User: The target is octanoyltransferase: MSACLGFRELGLQPYEPVLEAMRRFTEQRSPDSQDEIWLVEHPAVFTQGQAGKAEHLLVPGDIPVVQTDRGGQVTYHGPGQLVAYLLLDVRRLGFGVRELVSRIELALIDLLASYAVQASAKPDAPGVYVDGAKIASLGLRIRNGRSFHGLALNVDMDLAPFRRINPCGYAGLAMTQLRDLAGPIELDEVRTRLRGQLVKHLDYAEQTTLTGGID

The starting nanobody, numbered sequentially, is: EVKLVESGGGLVQPGGSLRLSCAASGGTFGYYYVGWYRQTPGKQRDLVADIWGGDDTNYGDSVKGRFTISRDNTKNTVYLQMNSLKPEDTAVYYCAREPDGPGGKRGKIDLYWGQGTQVTVSS

Here is the predicted structure of the unmutated complex.
């Protein structure tokens, strides 16, 4: 049970209902609950973290802005970005926070290496980078030893909305994506590889696909 | 090897306040898991409060609303502000930080511990 990681493949979902569902899951789970990762895409949306400042929302235009309880600053989600919400009992896993973040970064780095993309993490800035451009963002919260929120990997998306914000509060931070580095990419294959890498680096014995809704 | 040194304990009357500090040397607190634990004689160490990253704080039920954990990375120090102290808060208080990772197998975190500081709440 705790050695088997459950995945939900949700497709394209509105941001706010998924946010509310992961809060409920995190509040209601018990010590016997299976750990879950939700794989999702969102329609175009800017999200503000708890450290977010309005000055980093430069020209949002018609894209909605949602205030969240995620750590960090403003970011962008849109179709073709693979989002993984990591709903883990971190106390049961026996990882500290830095170890958890490092393992997620390694999973992403190894995923990208499987596409012949050389990526790295930065010591002071959670996330994954290729030649200085950010390809994956990490923003976790932990409440009572239980994680929620997670990661966003840029696969085959419109990157232009990132120019309407200062991502992570840094003006001029370059963003990149897997399609631009590795050519044509199937999102389904990226999801499969991401699942395998997360199972490996988070040291789960098994994985399964969970069916049913998140409500 | 990181070393943790607690300070700020002492004798205080019920209803009083103390501020505990935990200084790190040979390492940093950064984004590491950090916790304050307490132990009375003959009992296991109990979690009092912890930080699971920047501002992700958690508290034991008996101290919610009275204690506040905080971290100042510029001073490489973690604090426990203890208000409205009660006799049942009497214990040795320990600071703990997760080890440098990755730690290998899943399971129990093998925490780095300080030597502890005594807090006594007595009328």
């Amino acid at each position: 049970m705790s050695a088997c990681l459950g995945f939900r493949e949700l497709g394209l979902q509105p941001y706010e209902p998924v946010l509310e569902a992961m809060r409920r899951f995190t509040e209601q789970r018990s010590p016997d609950s299976q750990d879950e990762i939700w794989l999702v895409e969102h329609p175009a949306v800017f999200t503000q973290g708890q450290a977010g400042k309005a000055e980093h929302l430069l020209v949002p235009g018609d894209i909605p802005v949602v205030q969240t309880d995620r750590g960090g600053q403003v970011t962008y989600h849109g179709p073709g970005q693979l989002v993984a919400y990591l709903l883990l009992d971190v106390r049961r896993l026996g990882f500290g926070v830095r170890e958890l973040v490092s393992r997620i970064e390694l999973a992403l780095i190894d995923l990208l290496a499987s596409y012949a993309v050389q990526a790295s993490a930065k010591p002071d800035a959670p996330g994954v980078y290729v030649d200085g451009a950010k390809i994956a963002s990490l923003g976790l919260r932990i409440r009572n030893g239980r994680s929620f929120h997670g990661l966003a990997l840029n696969v085959d998306m419109d990157l232009a909305p990132f120019r309407r914000i200062n991502p992570c509060g840094y003006a001029g931070l370059a963003m990149t994506q897997l399609r631009d580095l590795a050519g044509p990419i199937e999102l389904d294959e990226v999801r499969t590889r991401l699942r395998g890498q997360l199972v490996k680096h988070l040291d789960y014995a098994e994985q399964t696909t969970l069916t049913g809704g998140i409500d | 090897e990181v070393k943790l040194v607690e300070s700020g304990g002492g004798l205080v009357q019920p209803g009083g306040s103390l501020r505990l500090s935990c200084a790190a040397s040979g390492g940093t607190f950064g984004y590491y898991y950090v916790g304050w634990y307490r132990q009375t004689p003959g009992k296991q160490r109990d979690l009092v409060a912890d930080i699971w990253g920047g501002d992700d704080t958690n508290y034991g039920d008996s101290v919610k609303g009275r204690f506040t954990i905080s971290r100042d990375n510029t001073k490489n120090t973690v604090y426990l502000q203890m208000n409205s102290l009660k006799p049942e808060d009497t214990a040795v208080y320990y600071c703990a930080r997760e080890p440098d990772g990755p730690g290998g197998k899943r399971g129990k975190i093998d925490l780095y511990w300080g030597q502890g500081t005594q807090v006594t709440v007595s009328s």

Every structure and binding outcome here is computed rather than measured.

The binder's Trp52 in CDR2 rests against target Val90, Arg91, Val97, Ile142 and Gly145, while its Glu98 in CDR3 hydrogen-bonds to the backbone of target Val97 and Arg98. What's the binding verdict on W52M+E98A?

Model: Unfavorable: much weaker predicted binding, with no reliable placement of the binder. Losing a broad aromatic ring, a hydrogen-bonding carboxylate or both may remove its anchorage.

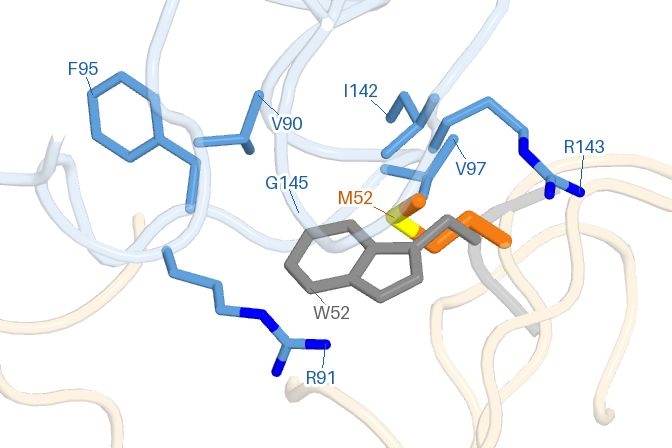
W52M is overlaid on the parent's pose near target Val90, Val97 and Ile142, with the old side chain gray, the new one orange and target residues blue. These views use one predicted model apiece and draw its polar contacts as dashes; some don't hold up in repeat predictions, and the text doesn't count them.

User: In CDR3, the backbones of binder Gly103 and Gly104 hydrogen-bond to target Glu99 and Arg103, respectively. Tell me if G103Y+G104R compromises binding.

Model: It doesn't; it is predicted to strengthen it, and this becomes the parent sequence. The new Tyr103 lies against target Glu99 and Ser102, and binder Arg104 keeps the backbone bond. Covering more of the target helix may help, though neither mutation is tested alone.

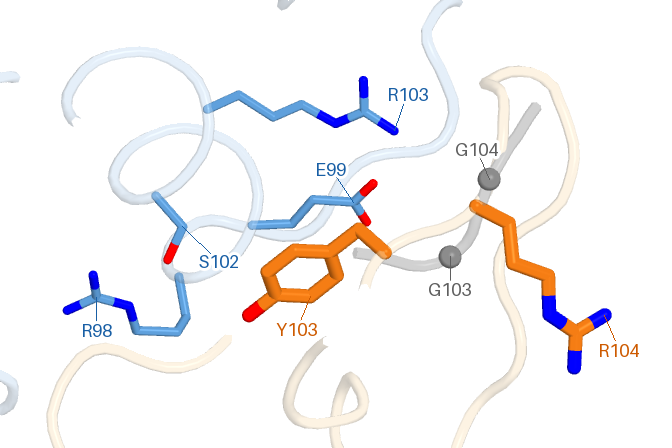
G103Y+G104R is shown with target Glu99, Ser102 and Arg103.

User: Binder Tyr32 in CDR1 leans on target Arg98, while binder Lys108 in CDR3 has no stable contact. Would you be able to tell me whether Y32E+K108T damages the interface?

Model: Yes, predicted binding suffers. Binder Glu32 still meets target Arg98 and Thr108 grazes target Gly94, but binder Asp56 loses its salt bridge to target Arg141. An aromatic face may suit Arg98 better than an opposite charge does, although the threonine could also be responsible.

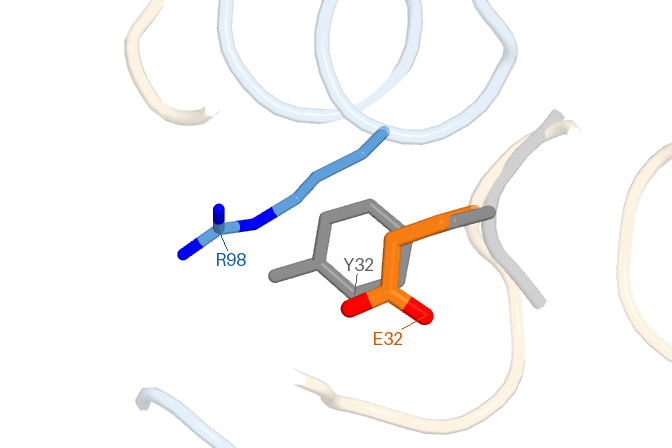
Y32E is shown beside target Arg98.

User: Binder Arg104 bonds through its backbone to target Arg103, and neighboring Lys105 brushes target Arg103 and Asp203. Is the R104G+K105R variant predicted to be the better binder here?

Model: No, predicted comparable, so the parent sequence stays. Binder Gly104 keeps the backbone bond, which needs no side chain, and Arg105 preserves the positive charge while skimming target Asp203. Both swaps seem to matter little in this pose.

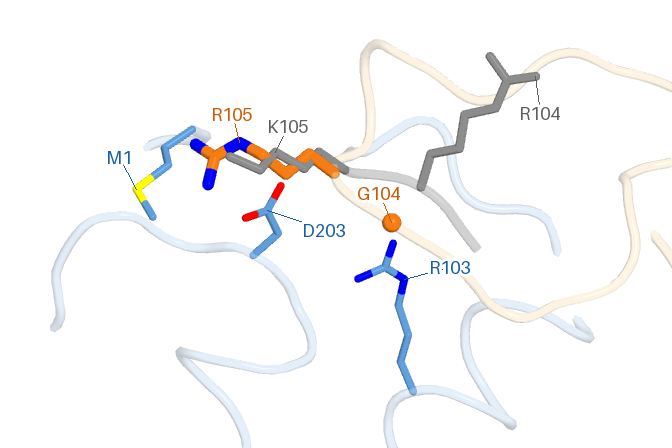
R104G+K105R appears with target Met1, Arg103 and Asp203.

User: In the binder's CDR3, Gly101 has no lasting contact, and Tyr103 lies against target Glu99 and Ser102. What's the verdict on G101P+Y103G?

Model: Favorable: stronger predicted binding, making this the parent sequence. Binder Pro101 settles against target Arg98 and Ser102, while the restored Gly103 has no regular partner. Proline restricts the backbone and offers a compact nonpolar ring, so it may hold the loop against the helix. Removing the tyrosine could also help the loop resettle.

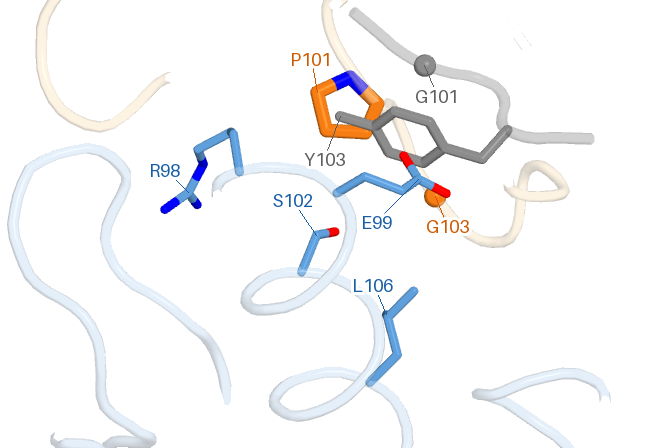
G101P+Y103G is shown near target Arg98, Glu99 and Ser102, with the old binder overlaid on the new pose.

User: Binder Pro101 now touches target Arg98 and Ser102, while binder Arg104 has no consistent contact. Tell me if P101G+R104T compromises binding.

Model: Yes, predicted binding is severely compromised. Binder Gly101 only grazes target Glu99, and Thr104 just reaches target Glu99 and Arg103. A more flexible loop without proline's contacts is a plausible cause, though losing the arginine may contribute.

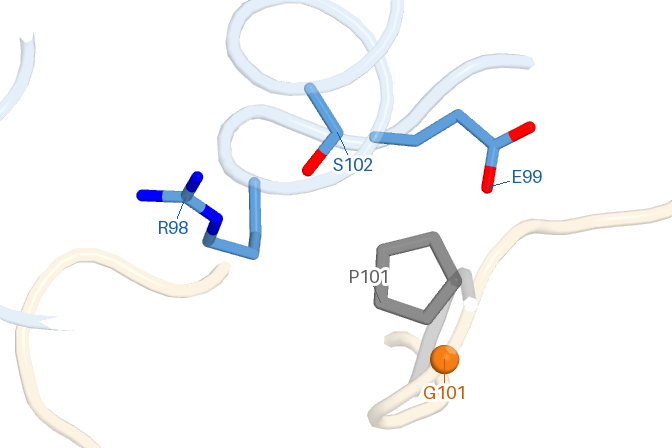
P101G is shown with target Arg98, Glu99 and Ser102.

User: Neither Pro102 nor Ile109 in the binder's CDR3 steadily engages the target now. Can you tell me whether P102S+I109R damages the interface?

Model: No, it is expected to benefit binding, and both mutations join the parent sequence. Binder Ser102 hydrogen-bonds to target Glu99 through its backbone and side chain, and binder Arg109 lightly touches the same glutamate. Binder Glu98 also gains a bond to the backbone of target Gly96. Serine offers an amide hydrogen and a hydroxyl that proline lacks, which may explain the gain, along with the added positive charge near an acid.

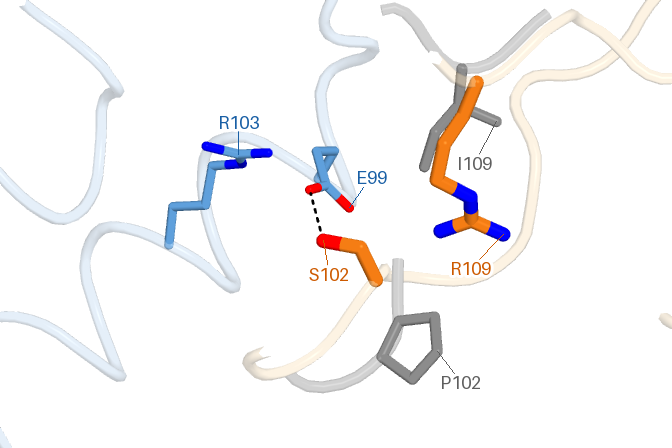
P102S+I109R is shown near target Glu99 and Arg103, with the old binder overlaid on the new pose.

User: In CDR2, binder Asp50 forms a salt bridge with target Arg91, and binder Asn58 bonds to the backbone of target Asn144. Is D50Y+N58Y predicted to be the better binder?

Model: No, predicted far worse. Binder Tyr50 bonds to the backbone of target Gly145 and Tyr58 leans on target Arg91, but the salt bridge is gone. Binder Trp52 also loses touch with target Gly96 and Gly145. The lost charge pairing and a disturbed tryptophan fit probably outweigh the new contacts.

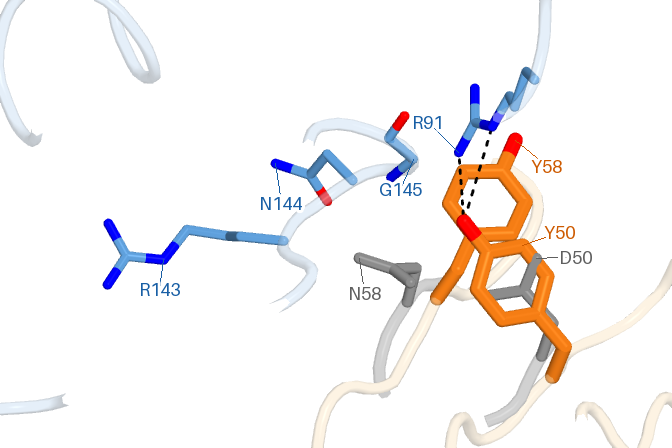
D50Y+N58Y appears with target Arg91, Asn144 and Gly145.

User: Binder Asn58 bonds to the backbone of target Asn144, and binder Arg106 in CDR3 pairs with target Asp203. What's the verdict on N58R+R106H?

Model: Unfavorable: much weaker computed binding. Binder Arg58 puts a positive charge beside target Arg91, which loses its salt bridge to binder Asp50. Binder His106 trades the Asp203 pairing for contact with target Arg103 and a hydrogen bond to target His201. Repulsion and the lost salt bridges are likely causes.

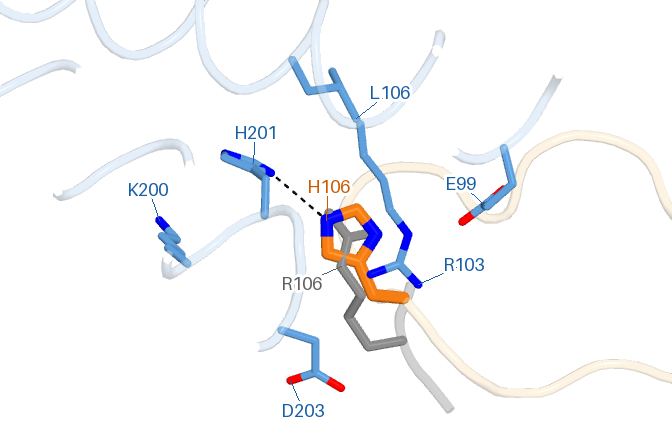
R106H is shown with target Arg103, His201 and Asp203.

User: Binder Pro101 sits against target Arg98 and Ser102, and binder Arg109 brushes target Glu99. Tell me if P101M+R109K compromises binding.

Model: Yes, modelled binding is badly compromised. Binder Met101 spreads over target Glu99, Ser102, Arg103 and Leu106, while Lys109 finds no stable partner. Binder Ser102 loses its bonds to target Glu99, suggesting that the loop's shape matters more than the reach of a larger side chain.

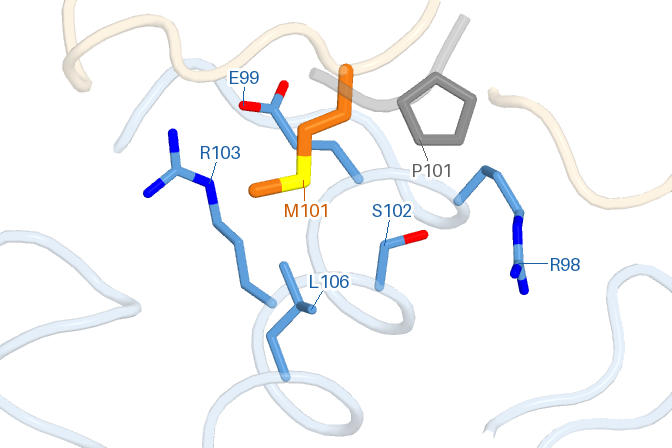
P101M appears alongside target Arg98, Glu99, Ser102 and Leu106.

User: Binder Tyr33 in CDR1 covers target Gly96, and binder Glu98 hydrogen-bonds to the target backbone from Gly96 through Glu99. Could you tell me whether Y33R+E98H damages the interface?

Model: Yes, predicted binding suffers greatly, and the complex is too uncertain to assign contacts. Glutamate seems suited to the exposed amide groups at the start of the target helix, where histidine would be a poor substitute. Losing the tyrosine ring may add to the cost.

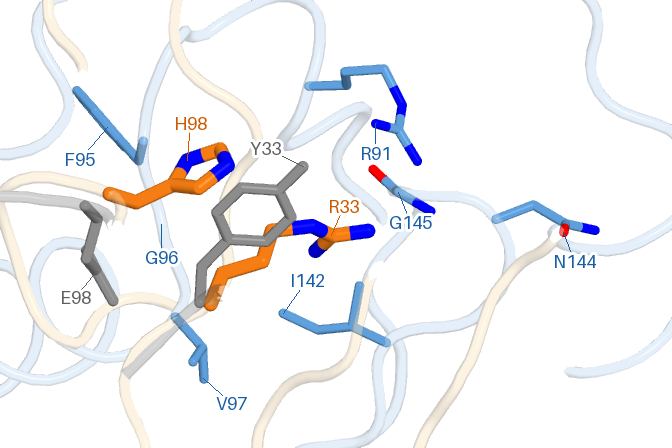
Y33R+E98H is overlaid on the parent's pose near target Phe95, Gly96 and Val97.

User: Binder Trp52 nestles among target residues including Val90, Val97 and Ile142, while binder Glu98 caps that helix. Is W52Y+E98D predicted to be the better binder?

Model: No, predicted far worse, with no dependable bound arrangement. Both mutations keep the chemical class but shrink the side chain. Tyrosine may cover too little of the patch, and aspartate may fall short of the target backbone.

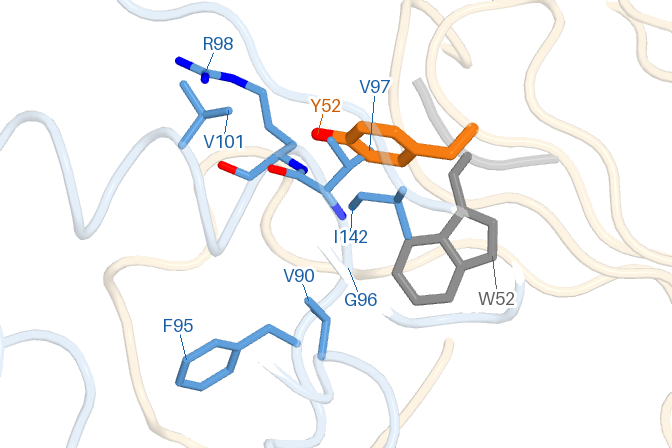
W52Y is overlaid on the parent's pose near target Val90, Val97 and Ile142.

User: Binder Trp52 covers that same patch, and binder Ser102 hydrogen-bonds to target Glu99. What's the verdict on W52L+S102I?

Model: Unfavorable: much weaker predicted binding. Binder Leu52 retains target Val97, Ile142 and Gly145 but misses Val90, Arg91 and Gly96. Binder Ile102 merely skims target Glu99, without the hydrogen bonds. Hydrophobicity alone appears unable to replace tryptophan's breadth or serine's hydroxyl, though their shares of the loss are unknown.

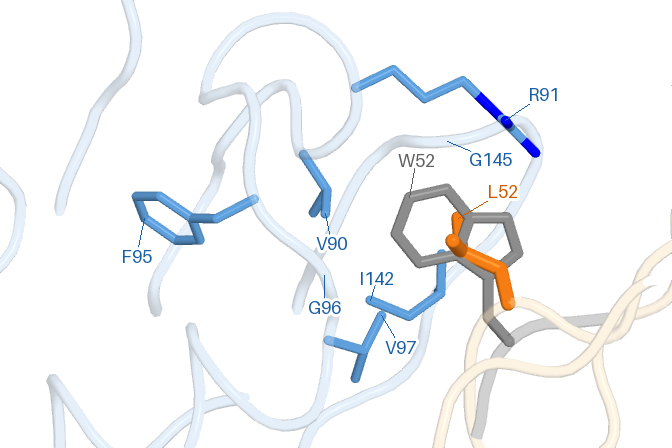
W52L is shown among target Val90, Arg91, Val97 and Ile142.

User: Binder Tyr32 leans on target Arg98, and binder Asn58 bonds to the backbone of target Asn144. Tell me if Y32W+N58Y compromises binding.

Model: No, predicted binding is about the same, and the parent sequence stays. Binder Trp32 keeps an aromatic face on target Arg98, while Tyr58 rests against target Asn144 in place of the hydrogen bond. This tolerance suggests that D50Y is the main problem in D50Y+N58Y.

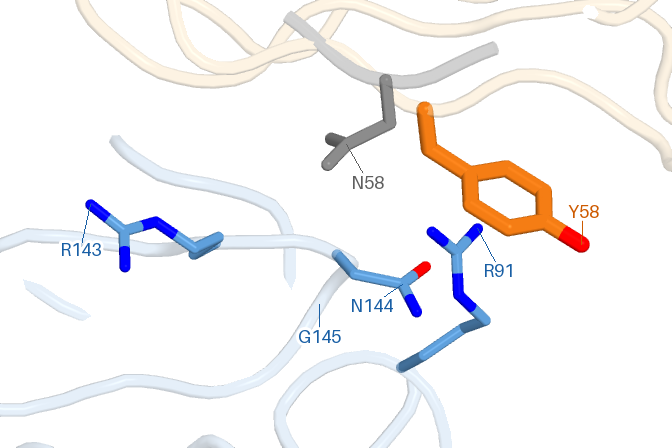
N58Y appears with target Arg91, Arg143 and Asn144.

User: Binder Asp56 in CDR2 forms a salt bridge with target Arg141 and bonds to the backbone of target Ile142. Binder Arg109 grazes target Glu99. Would you be able to tell me whether D56N+R109A damages the interface?

Model: Yes, binding is expected to suffer heavily, and no trustworthy pose emerges. Asparagine is about the size of aspartate but neutral, so the missing charge at this target strand is a plausible cause. The binder's arginine may also matter more than its light contact suggests.

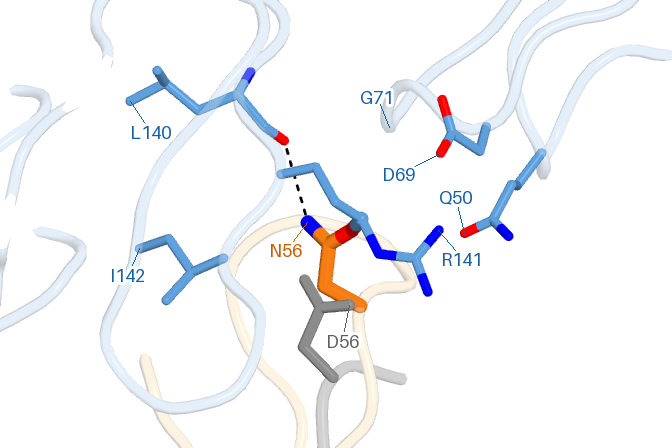
D56N is shown with target Leu140, Arg141 and Ile142.

User: Binder Pro101 meets target Arg98 and Ser102, and binder Gly103 just reaches target Leu106. Is P101G+G103R predicted to be the better binder?

Model: No, predicted far worse. The new arginine lies against target Leu106, but binder Arg104 loses its own contact there. Binder Gly101 disengages, and binder Ser102 loses its bonds to target Glu99. This fits the idea that proline positions its neighbors.

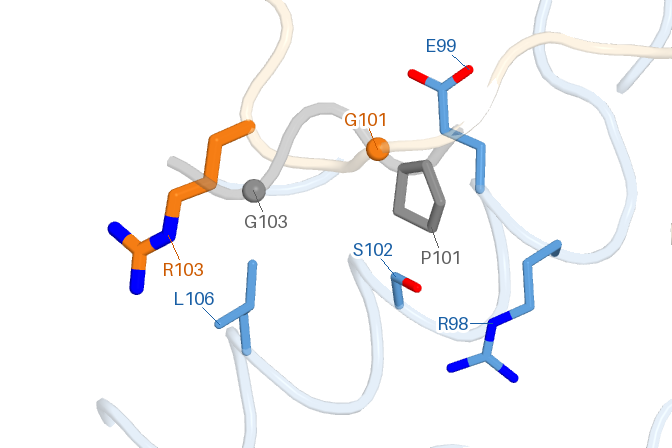
P101G+G103R appears with target Arg98, Glu99, Ser102 and Leu106.

User: Binder Asp100 brushes target Glu99, and adjacent Pro101 rests on target Arg98 and Ser102. What's the verdict on D100E+P101G?

Model: Unfavorable: much weaker modelled binding. Binder Glu100 and Gly101 make only glancing contact with target Glu99. Because the acid's contact hardly changes, losing proline is the likelier cause, in line with the other variants that replace it.

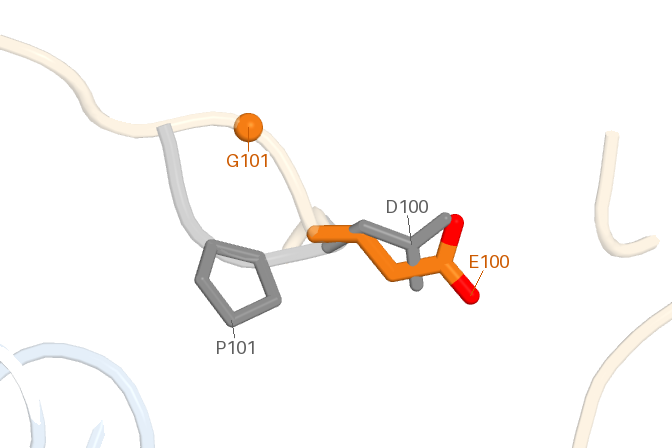
D100E+P101G is shown with the old binder overlaid on the new pose and no target residue near enough to draw.

User: Binder Trp52 covers the patch around target Val97. Binder Arg104 lies along target Leu106 and forms a salt bridge with target Asp110. Tell me if W52S+R104L compromises binding.

Model: Yes, predicted binding is severely compromised, and the binder's position is unresolved. Serine cannot fill the tryptophan's space, and leucine cannot pair with an aspartate, so either loss or both could be responsible.

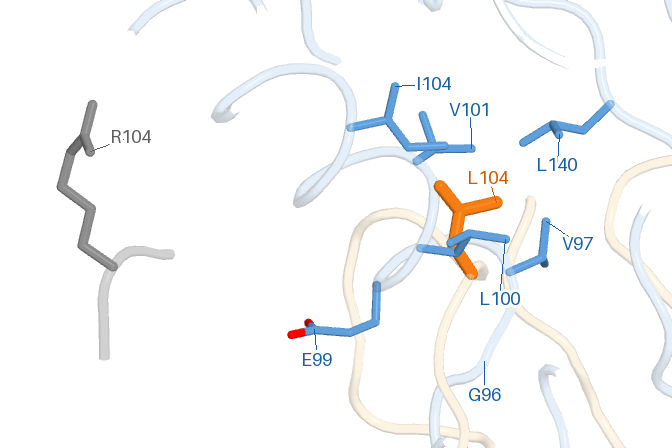
R104L is shown with the variant overlaid on the parent's pose, near target Val97, Glu99 and Leu100.

User: Which design is best overall?

Model: The one carrying G101P+P102S+G104R+I109R relative to the start. It is predicted to bind far better than the starting nanobody, with a confidently modelled interface.

Its sequence is: EVKLVESGGGLVQPGGSLRLSCAASGGTFGYYYVGWYRQTPGKQRDLVADIWGGDDTNYGDSVKGRFTISRDNTKNTVYLQMNSLKPEDTAVYYCAREPDPSGRKRGKRDLYWGQGTQVTVSS

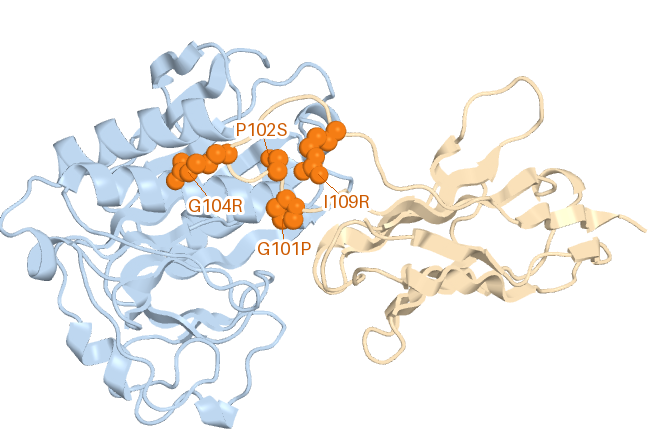
The whole final complex is shown with the target pale blue, the binder pale orange and side chains that differ from the start as orange spheres.

User: What does this target want from a binder?

Model: The predictions favor a broad aromatic ring at binder position 52, with tryptophan covering target Val90, Val97 and Ile142, and a glutamate at binder 98 reaching the target backbone from Gly96 to Glu99. They also favor acids at binder 50 and 56, paired with target Arg91 and Arg141.

Along the target helix, they favor a constrained CDR3 with a rigid Pro101 and a small hydrogen-bond donor, the binder's Ser102, facing target Glu99. Binder Arg104 and Arg106 supply positive partners for target Asp110 and Asp203, while the role of binder Arg109 is less clear. Binder position 32 accepts tyrosine or tryptophan, and 58 accepts asparagine or tyrosine.

The predictions disfavor shrinking the binder's Trp52 or Glu98, replacing its Pro101, neutralizing its salt-bridging acids, or placing positive charge beside target Arg91. Since the mutations all come in pairs, each residue's individual role remains an inference.